# Reading a minibinder interface with a BRO family protein

The target is a BRO family protein from Endozoicomonas, possibly a single domain of it: MTVFVNVENPAYGTFRLAVMSLQTGEVYYEAKPIIKALGYPDAEKVFEQLCSSGIHLQVNDEYISVIPDSDVRRLVSHSSESDARHFSQWLLKDARRSALNQMRKLNRF

The starting design is a 72-residue minibinder: SPFPTSYKTLKRKVRKALKKVAAAAGKAEEFDLDEDEMEDAMIIFELFLQQNPEVTDEDEAIKRHAELIVAR

Here is the predicted structure of the unmutated complex.
Amino acid sequence: MTVFVNVENPAYGTFRLAVMSLQTGEVYYEAKPIIKALGYPDAEKVFEQLCSSGIHLQVNDEYISVIPDSDVRRLVSHSSESDARHFSQWLLKDARRSALNQMRKLNRF
Amino acid sequence: SPFPTSYKTLKRKVRKALKKVAAAAGKAEEFDLDEDEMEDAMIIFELFLQQNPEVTDEDEAIKRHAELIVAR
């Protein structure tokens, strides 16, 4: 069962994380906002070129593409944005932890 | 945690179990976790307990959690 969580950052904006399994805590990241935050001009083309482990998920009537850590790191490595590394550190550590904590707190009792 | 074990002791047991299962699976370096990664592992362990309330034995819960995490 996949659960979607929004995580906000004052500097970078809002990102949607997909908790792919509450049993394992595996997390994927909605690709398009990340691609845009990293300064790429064509999110659809960049997704096709750099996100080899990306998958498509349905959220109600919306389809989104989500990517694992490895695809995020690949996007970061090809980005010319000066703060790409700091963004990646926040996303892959702080945002992930925030999403897992939100799930833990909602299911605590 | 539903267990009387202190958080510090429970964290040590979870870390040890992850290392043991990872070594058996040939993933030892992948699971040499730093403190931030270990805090994430403890959050996931609590989620595992919430999703598996029928598992009441601490050692069994720690083992099953480690097996799930290493296998993903």

All structures here, and all verdicts on binding, come from computation rather than measurement.

The binder's third helix lies against a target helix carrying R97, L100, M103 and R104. Binder D36 and D40 form salt bridges with R97, and E46 with R104, while I43, I44 and L47 supply nonpolar contact. Binder Q51, N52, I69 and R72 meet the target loop around T24.

Each variant edits the working design, the best binder so far, and is compared with it.

## Variant 1

Problem: With E to Q at position 39 and L to T at position 68, is predicted binding stronger or weaker?

Solution: Weaker. Q39 hydrogen-bonds to target R97, which E39 only grazes, and position 68 stays marginal to the interface. Losing negative charge near R97 might matter, but the contacts do not explain the decline.

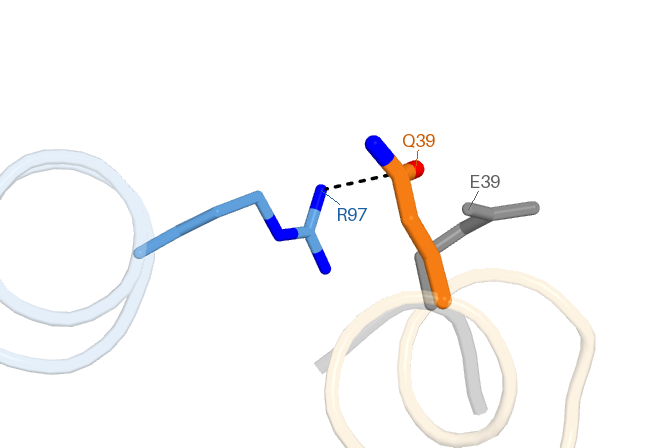
E to Q at position 39 beside target R97, with old side chains gray, new ones orange and target residues blue. Only one of the repeated predictions is pictured each time, with dashes for its possible hydrogen bonds; the text goes by what most predictions agree on, which may be fewer bonds.

## Variant 2

Problem: What is the predicted effect of I to V at position 44 with Q to K at position 50?

Solution: Improvement. The smaller V44 still touches target T24, G25 and L100. K50 keeps the hydrogen bond to target R104's backbone but leaves N107. Binder D40 gains contact with L100, while D36 loses its salt bridge. Either edit could be responsible, and both enter the working design.

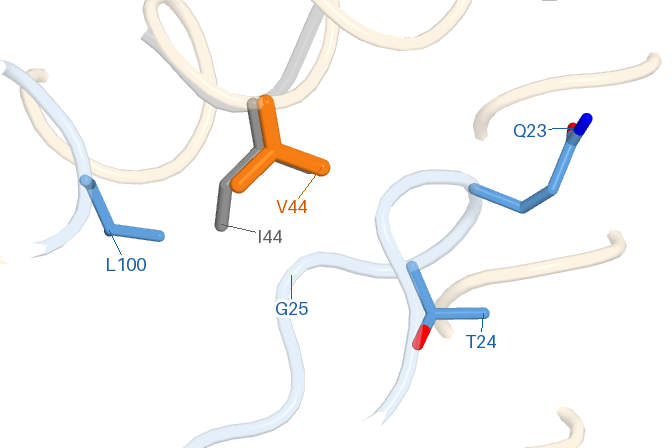
I to V at position 44, near target T24, G25 and L100.

## Variant 3

Problem: A colleague expects K to M at position 50 with I to T at position 69 to weaken binding. Do the predictions agree?

Solution: Yes, by a wide margin. Methionine rests on target N107 and R108 but cannot donate lysine's hydrogen bond to R104's backbone. T69 loses isoleucine's contact with target T24. Either loss could contribute.

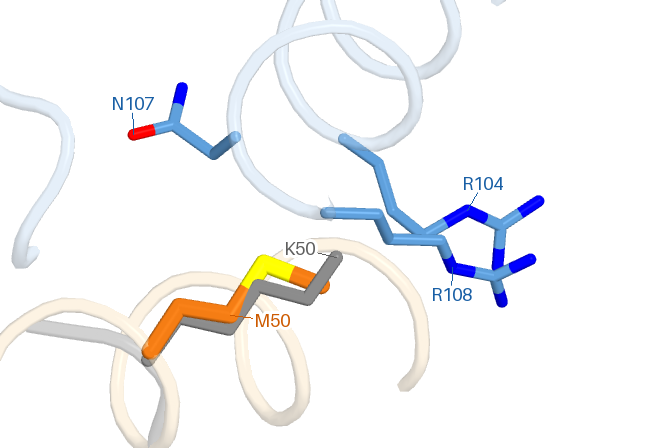
K to M at position 50, with target R104, N107 and R108.

## Variant 4

Problem: Suppose the working design acquires K to R at position 50. Which way does predicted binding move?

Solution: Upward. Arginine keeps the hydrogen bond to target R104's backbone and also lies against that residue, perhaps helped by its broad, flat guanidinium group. R50 is carried forward.

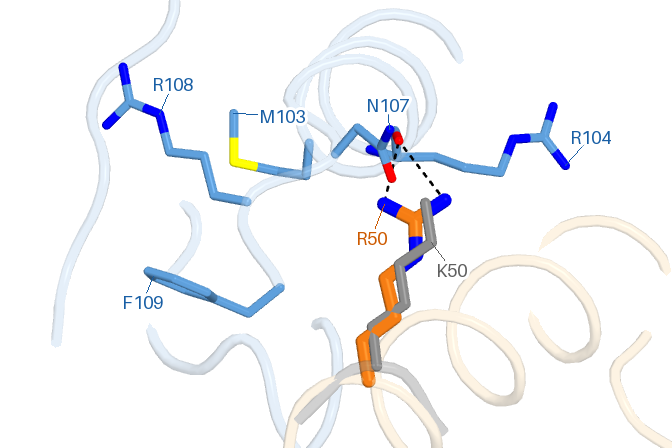
K to R at position 50, near target R104 and F109.

## Variant 5

Problem: Does R to W at position 50 with Q to M at position 51 tend to improve or spoil modelled binding?

Solution: It tends to spoil it. W50 trades target R104 for N107, and binder L47 also loses R104. M51 keeps target L22 but drops Q23. The loosened hold on R104 is a plausible cause.

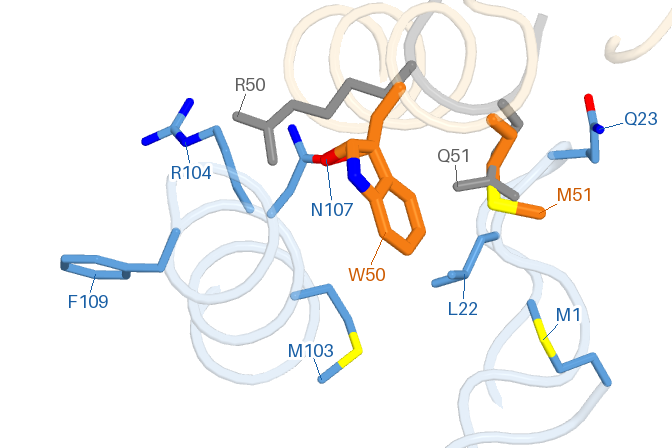
R to W at position 50 and Q to M at position 51, with target L22, Q23, R104 and N107.

## Variant 6

Problem: Would D to Q at position 36 with L to K at position 68 give a stronger or weaker predicted binder?

Solution: Much weaker. Q36 engages target K93 and D94, but the backbone hydrogen bond to R97 disappears. K68 remains peripheral. Together the edits add positive charge facing a basic site, which may be unfavorable.

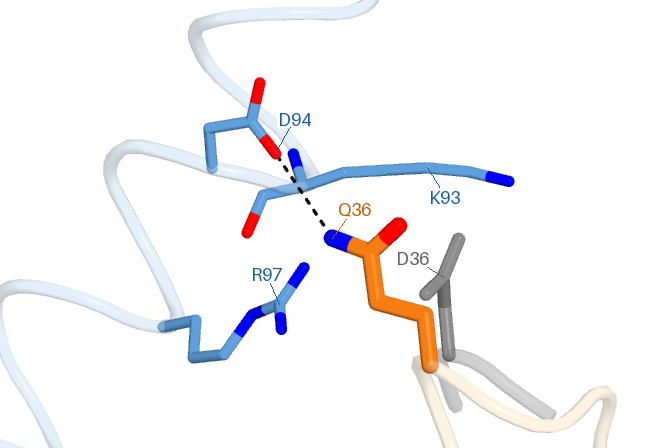
D to Q at position 36, with target K93, D94 and R97.

## Variant 7

Problem: Sum up the predicted effect of I to V at position 43 with L to D at position 47.

Solution: A steep decline, with no reliable placement of the binder. In the working design, I43 and L47 cover target L100, M103 and R104. Shortening one and charging the other probably undermines this nonpolar patch.

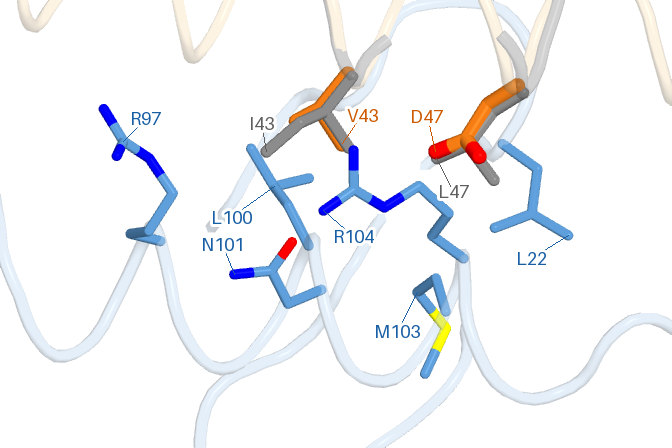
I to V at position 43 and L to D at position 47, overlaid on the working design's pose near target L100, M103 and R104.

## Variant 8

Problem: Is a colleague right to expect poorer binding from D to N at position 40?

Solution: Yes, predicted binding falls. D40 forms salt bridges with target R96 and R97. The similarly sized but neutral asparagine offers hydrogen bonds to R97 and K93's backbone instead. Even with new salt bridges elsewhere, the charge here appears hard to replace.

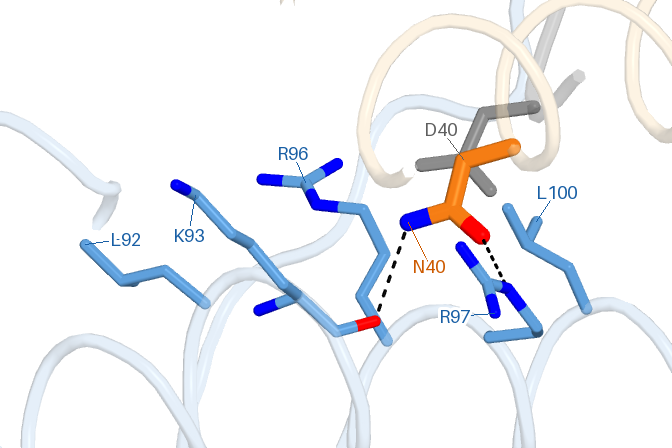
D to N at position 40, with target K93, R96 and R97.

## Variant 9

Problem: If the working design takes E to D at position 46, where does computed binding go?

Solution: Downward. Aspartate still touches target R104 but loses the salt bridge. With the charge unchanged, the likely problem is its shorter reach.

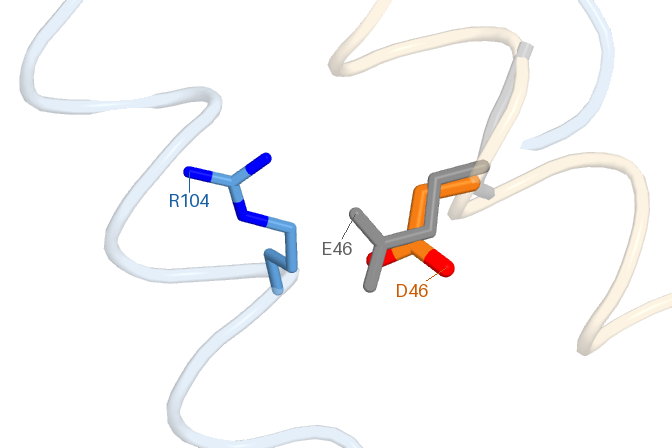
E to D at position 46, beside target R104.

## Variant 10

Problem: Is L to E at position 47 with Q to F at position 51 predicted to help or harm binding?

Solution: It harms it severely, leaving the binder's position uncertain. L47's contacts with target M103 and R104 are at stake, as are Q51's with L22 and Q23. A second failure with an acid at 47 suggests a need for nonpolar character, though neither variant isolates that edit.

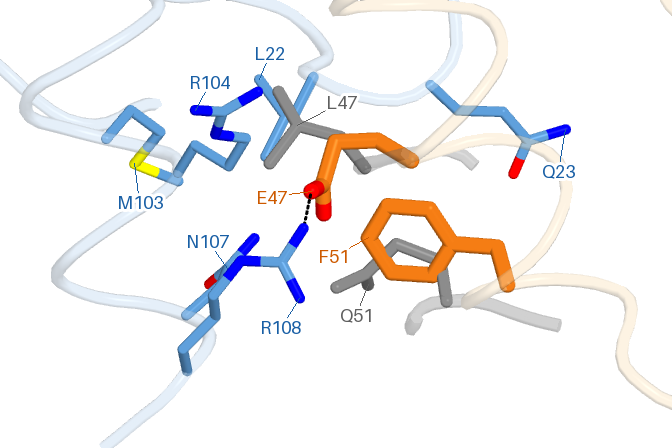
L to E at position 47 and Q to F at position 51, with target L22, Q23, M103 and R104.

## Variant 11

Problem: Given F to M at position 31 and D to W at position 36, is modelled binding stronger or weaker?

Solution: Much stronger. W36 preserves the backbone hydrogen bond to target R97 and adds packing against K93 and R97, whose long, charged side chains suit an aromatic ring. Position 31 has no lasting target contact either way, so tryptophan is the likelier contributor. Both edits are carried forward.

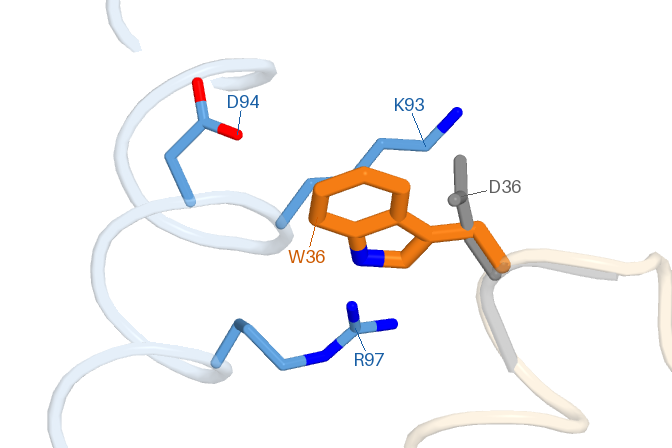
D to W at position 36, with target K93 and R97.

## Variant 12

Problem: In brief, what predicted effect does R to Q at position 72 have?

Solution: Essentially none. Glutamine still touches and hydrogen-bonds to target T24, and removing the positive charge near target R96 brings no clear benefit. The working design keeps R72.

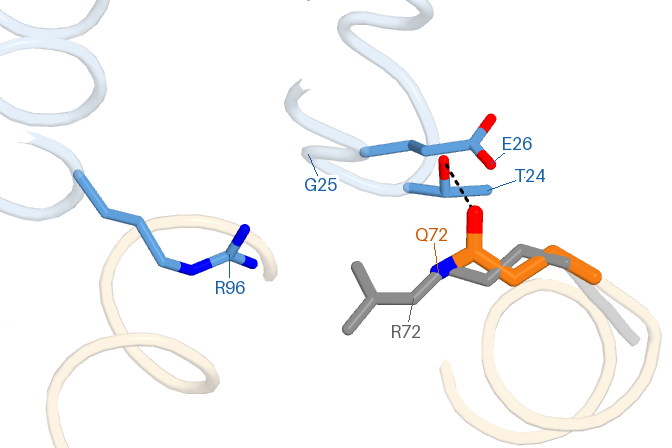
R to Q at position 72, with target T24 and R96.

## Variant 13

Problem: A colleague suspects that W to M at position 36 with D to W at position 40 binds more poorly. Is that the prediction?

Solution: Yes, far more poorly, and no dependable complex emerges. The edits remove both the ring against target K93 and R97 and the acid pairing with R96 and R97. A bulky W40 may also crowd the interface.

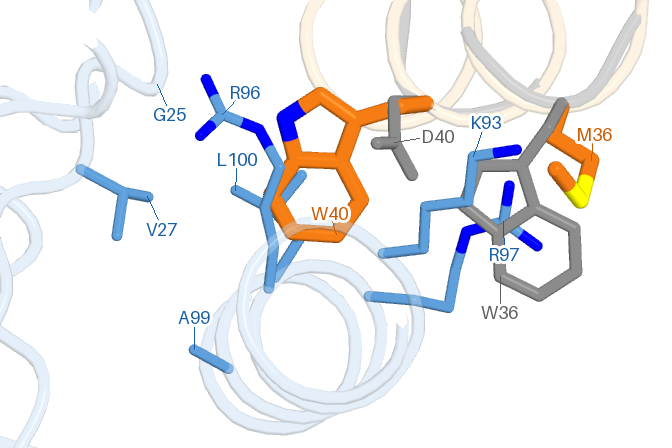
W to M at position 36 and D to W at position 40, overlaid on the working design's pose near target K93, R96 and R97.

## Variant 14

Problem: Imagine V to S at position 44 with Q to V at position 51. Which way does predicted binding shift?

Solution: It stays about level. S44 exchanges valine's packing for a hydrogen bond to target T24's backbone, while binder R72 loses T24. V51 keeps target L22 and Q23 and adds F109. Gains and losses may cancel, and neither edit is kept.

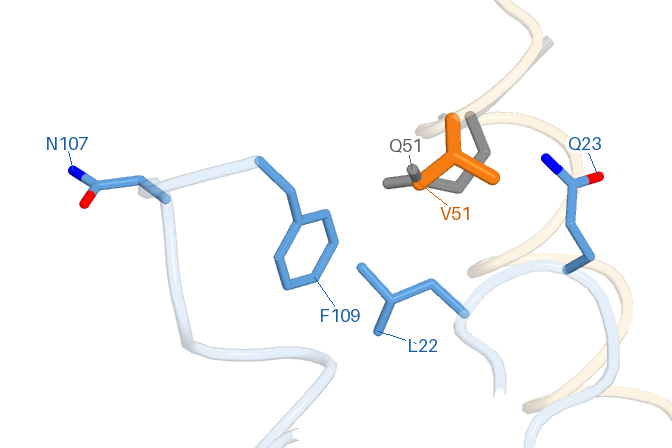
Q to V at position 51, with target L22, Q23 and F109.

## Variant 15

Problem: Does I to Y at position 43 with L to H at position 49 improve or spoil computed binding?

Solution: It spoils it badly, and the binder has no convincing pose. I43 fits against target L100 and R104, where tyrosine may be too large. L49 makes no stable target contact, although histidine could disturb the binder itself.

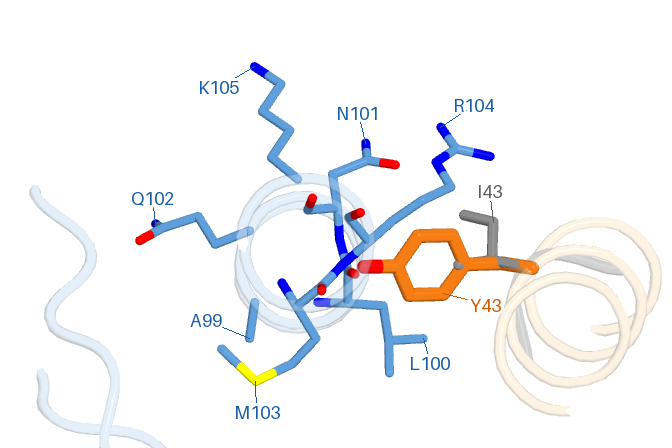
I to Y at position 43, overlaid on the working design's pose near target L100 and R104.

## Variant 16

Problem: Would L to A at position 49 with Q to E at position 51 strengthen or weaken predicted binding?

Solution: Neither; it is comparable. A49 stays off the interface, and E51 retains target L22 but not Q23. Binder R50 trades its packing for a hydrogen bond to target M103's backbone, and D40 loses R96, so these contacts seem to have some slack. The working design stands.

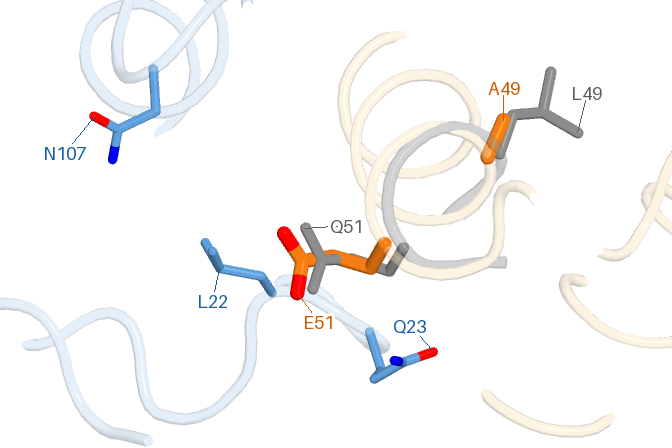
Q to E at position 51 and L to A at position 49, with target L22 and Q23.

## Variant 17

Problem: Briefly, what follows for modelled binding from M to Y at position 31 with T to E at position 56?

Solution: Little change. Neither position holds the target before or after, which fits the result. These edits are left behind.

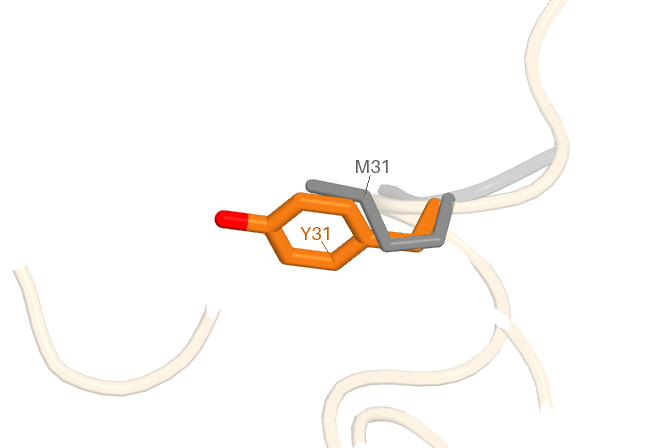
M to Y at position 31, with no target residue near enough to draw.

## Variant 18

Problem: Your colleague thinks D to I at position 40 with R to L at position 50 weakens binding. What is predicted?

Solution: A large drop, with no trustworthy binding arrangement. These nonpolar side chains can reproduce neither D40's salt bridges to target R96 and R97 nor R50's hydrogen bond to R104's backbone. Both losses probably matter.

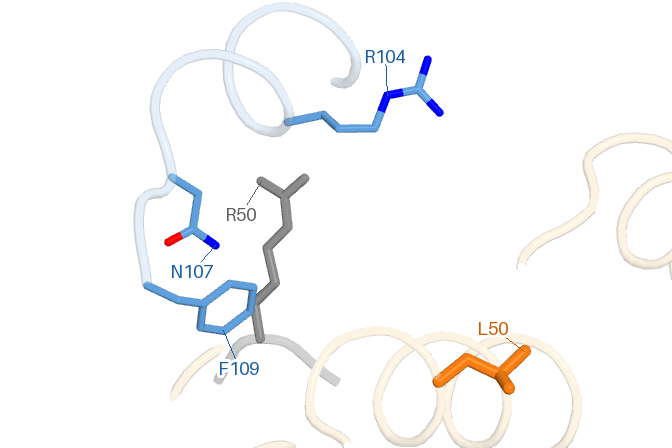
R to L at position 50, overlaid on the working design's pose near target R104 and F109.

## What this target wants

The best design is variant 11, carrying M31, W36, V44 and R50: SPFPTSYKTLKRKVRKALKKVAAAAGKAEEMDLDEWEMEDAMIVFELFLRQNPEVTDEDEAIKRHAELIVAR

Its interface is modelled with confidence, and it is predicted to bind far better than the starting design.

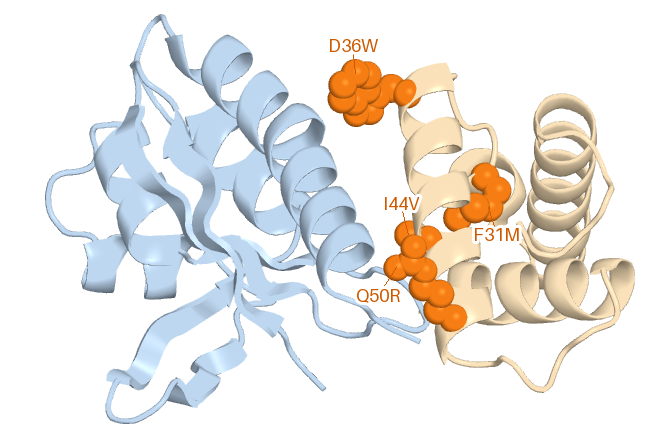
The final complex, with the target pale blue, the binder pale orange and side chains that differ from the start as orange spheres.

The predictions favor a third helix that combines charge pairing with compact nonpolar packing. Aspartate at 40 pairs with target R96 and R97, and glutamate at 46 reaches R104. Arginine at 50 bonds to R104's backbone. Paired edits also point to tryptophan at 36 against target K93 and R97, and to keeping I43 and L47 over L100, M103 and R104.

Binder positions 44, 51 and 72, along the target loop, tolerate some substitution. The predictions argue against neutralizing 40 or shortening 46. Less certainly, since those edits come in pairs, they discourage resizing 43, placing an acid at 47, or putting hydrophobic residues at 50.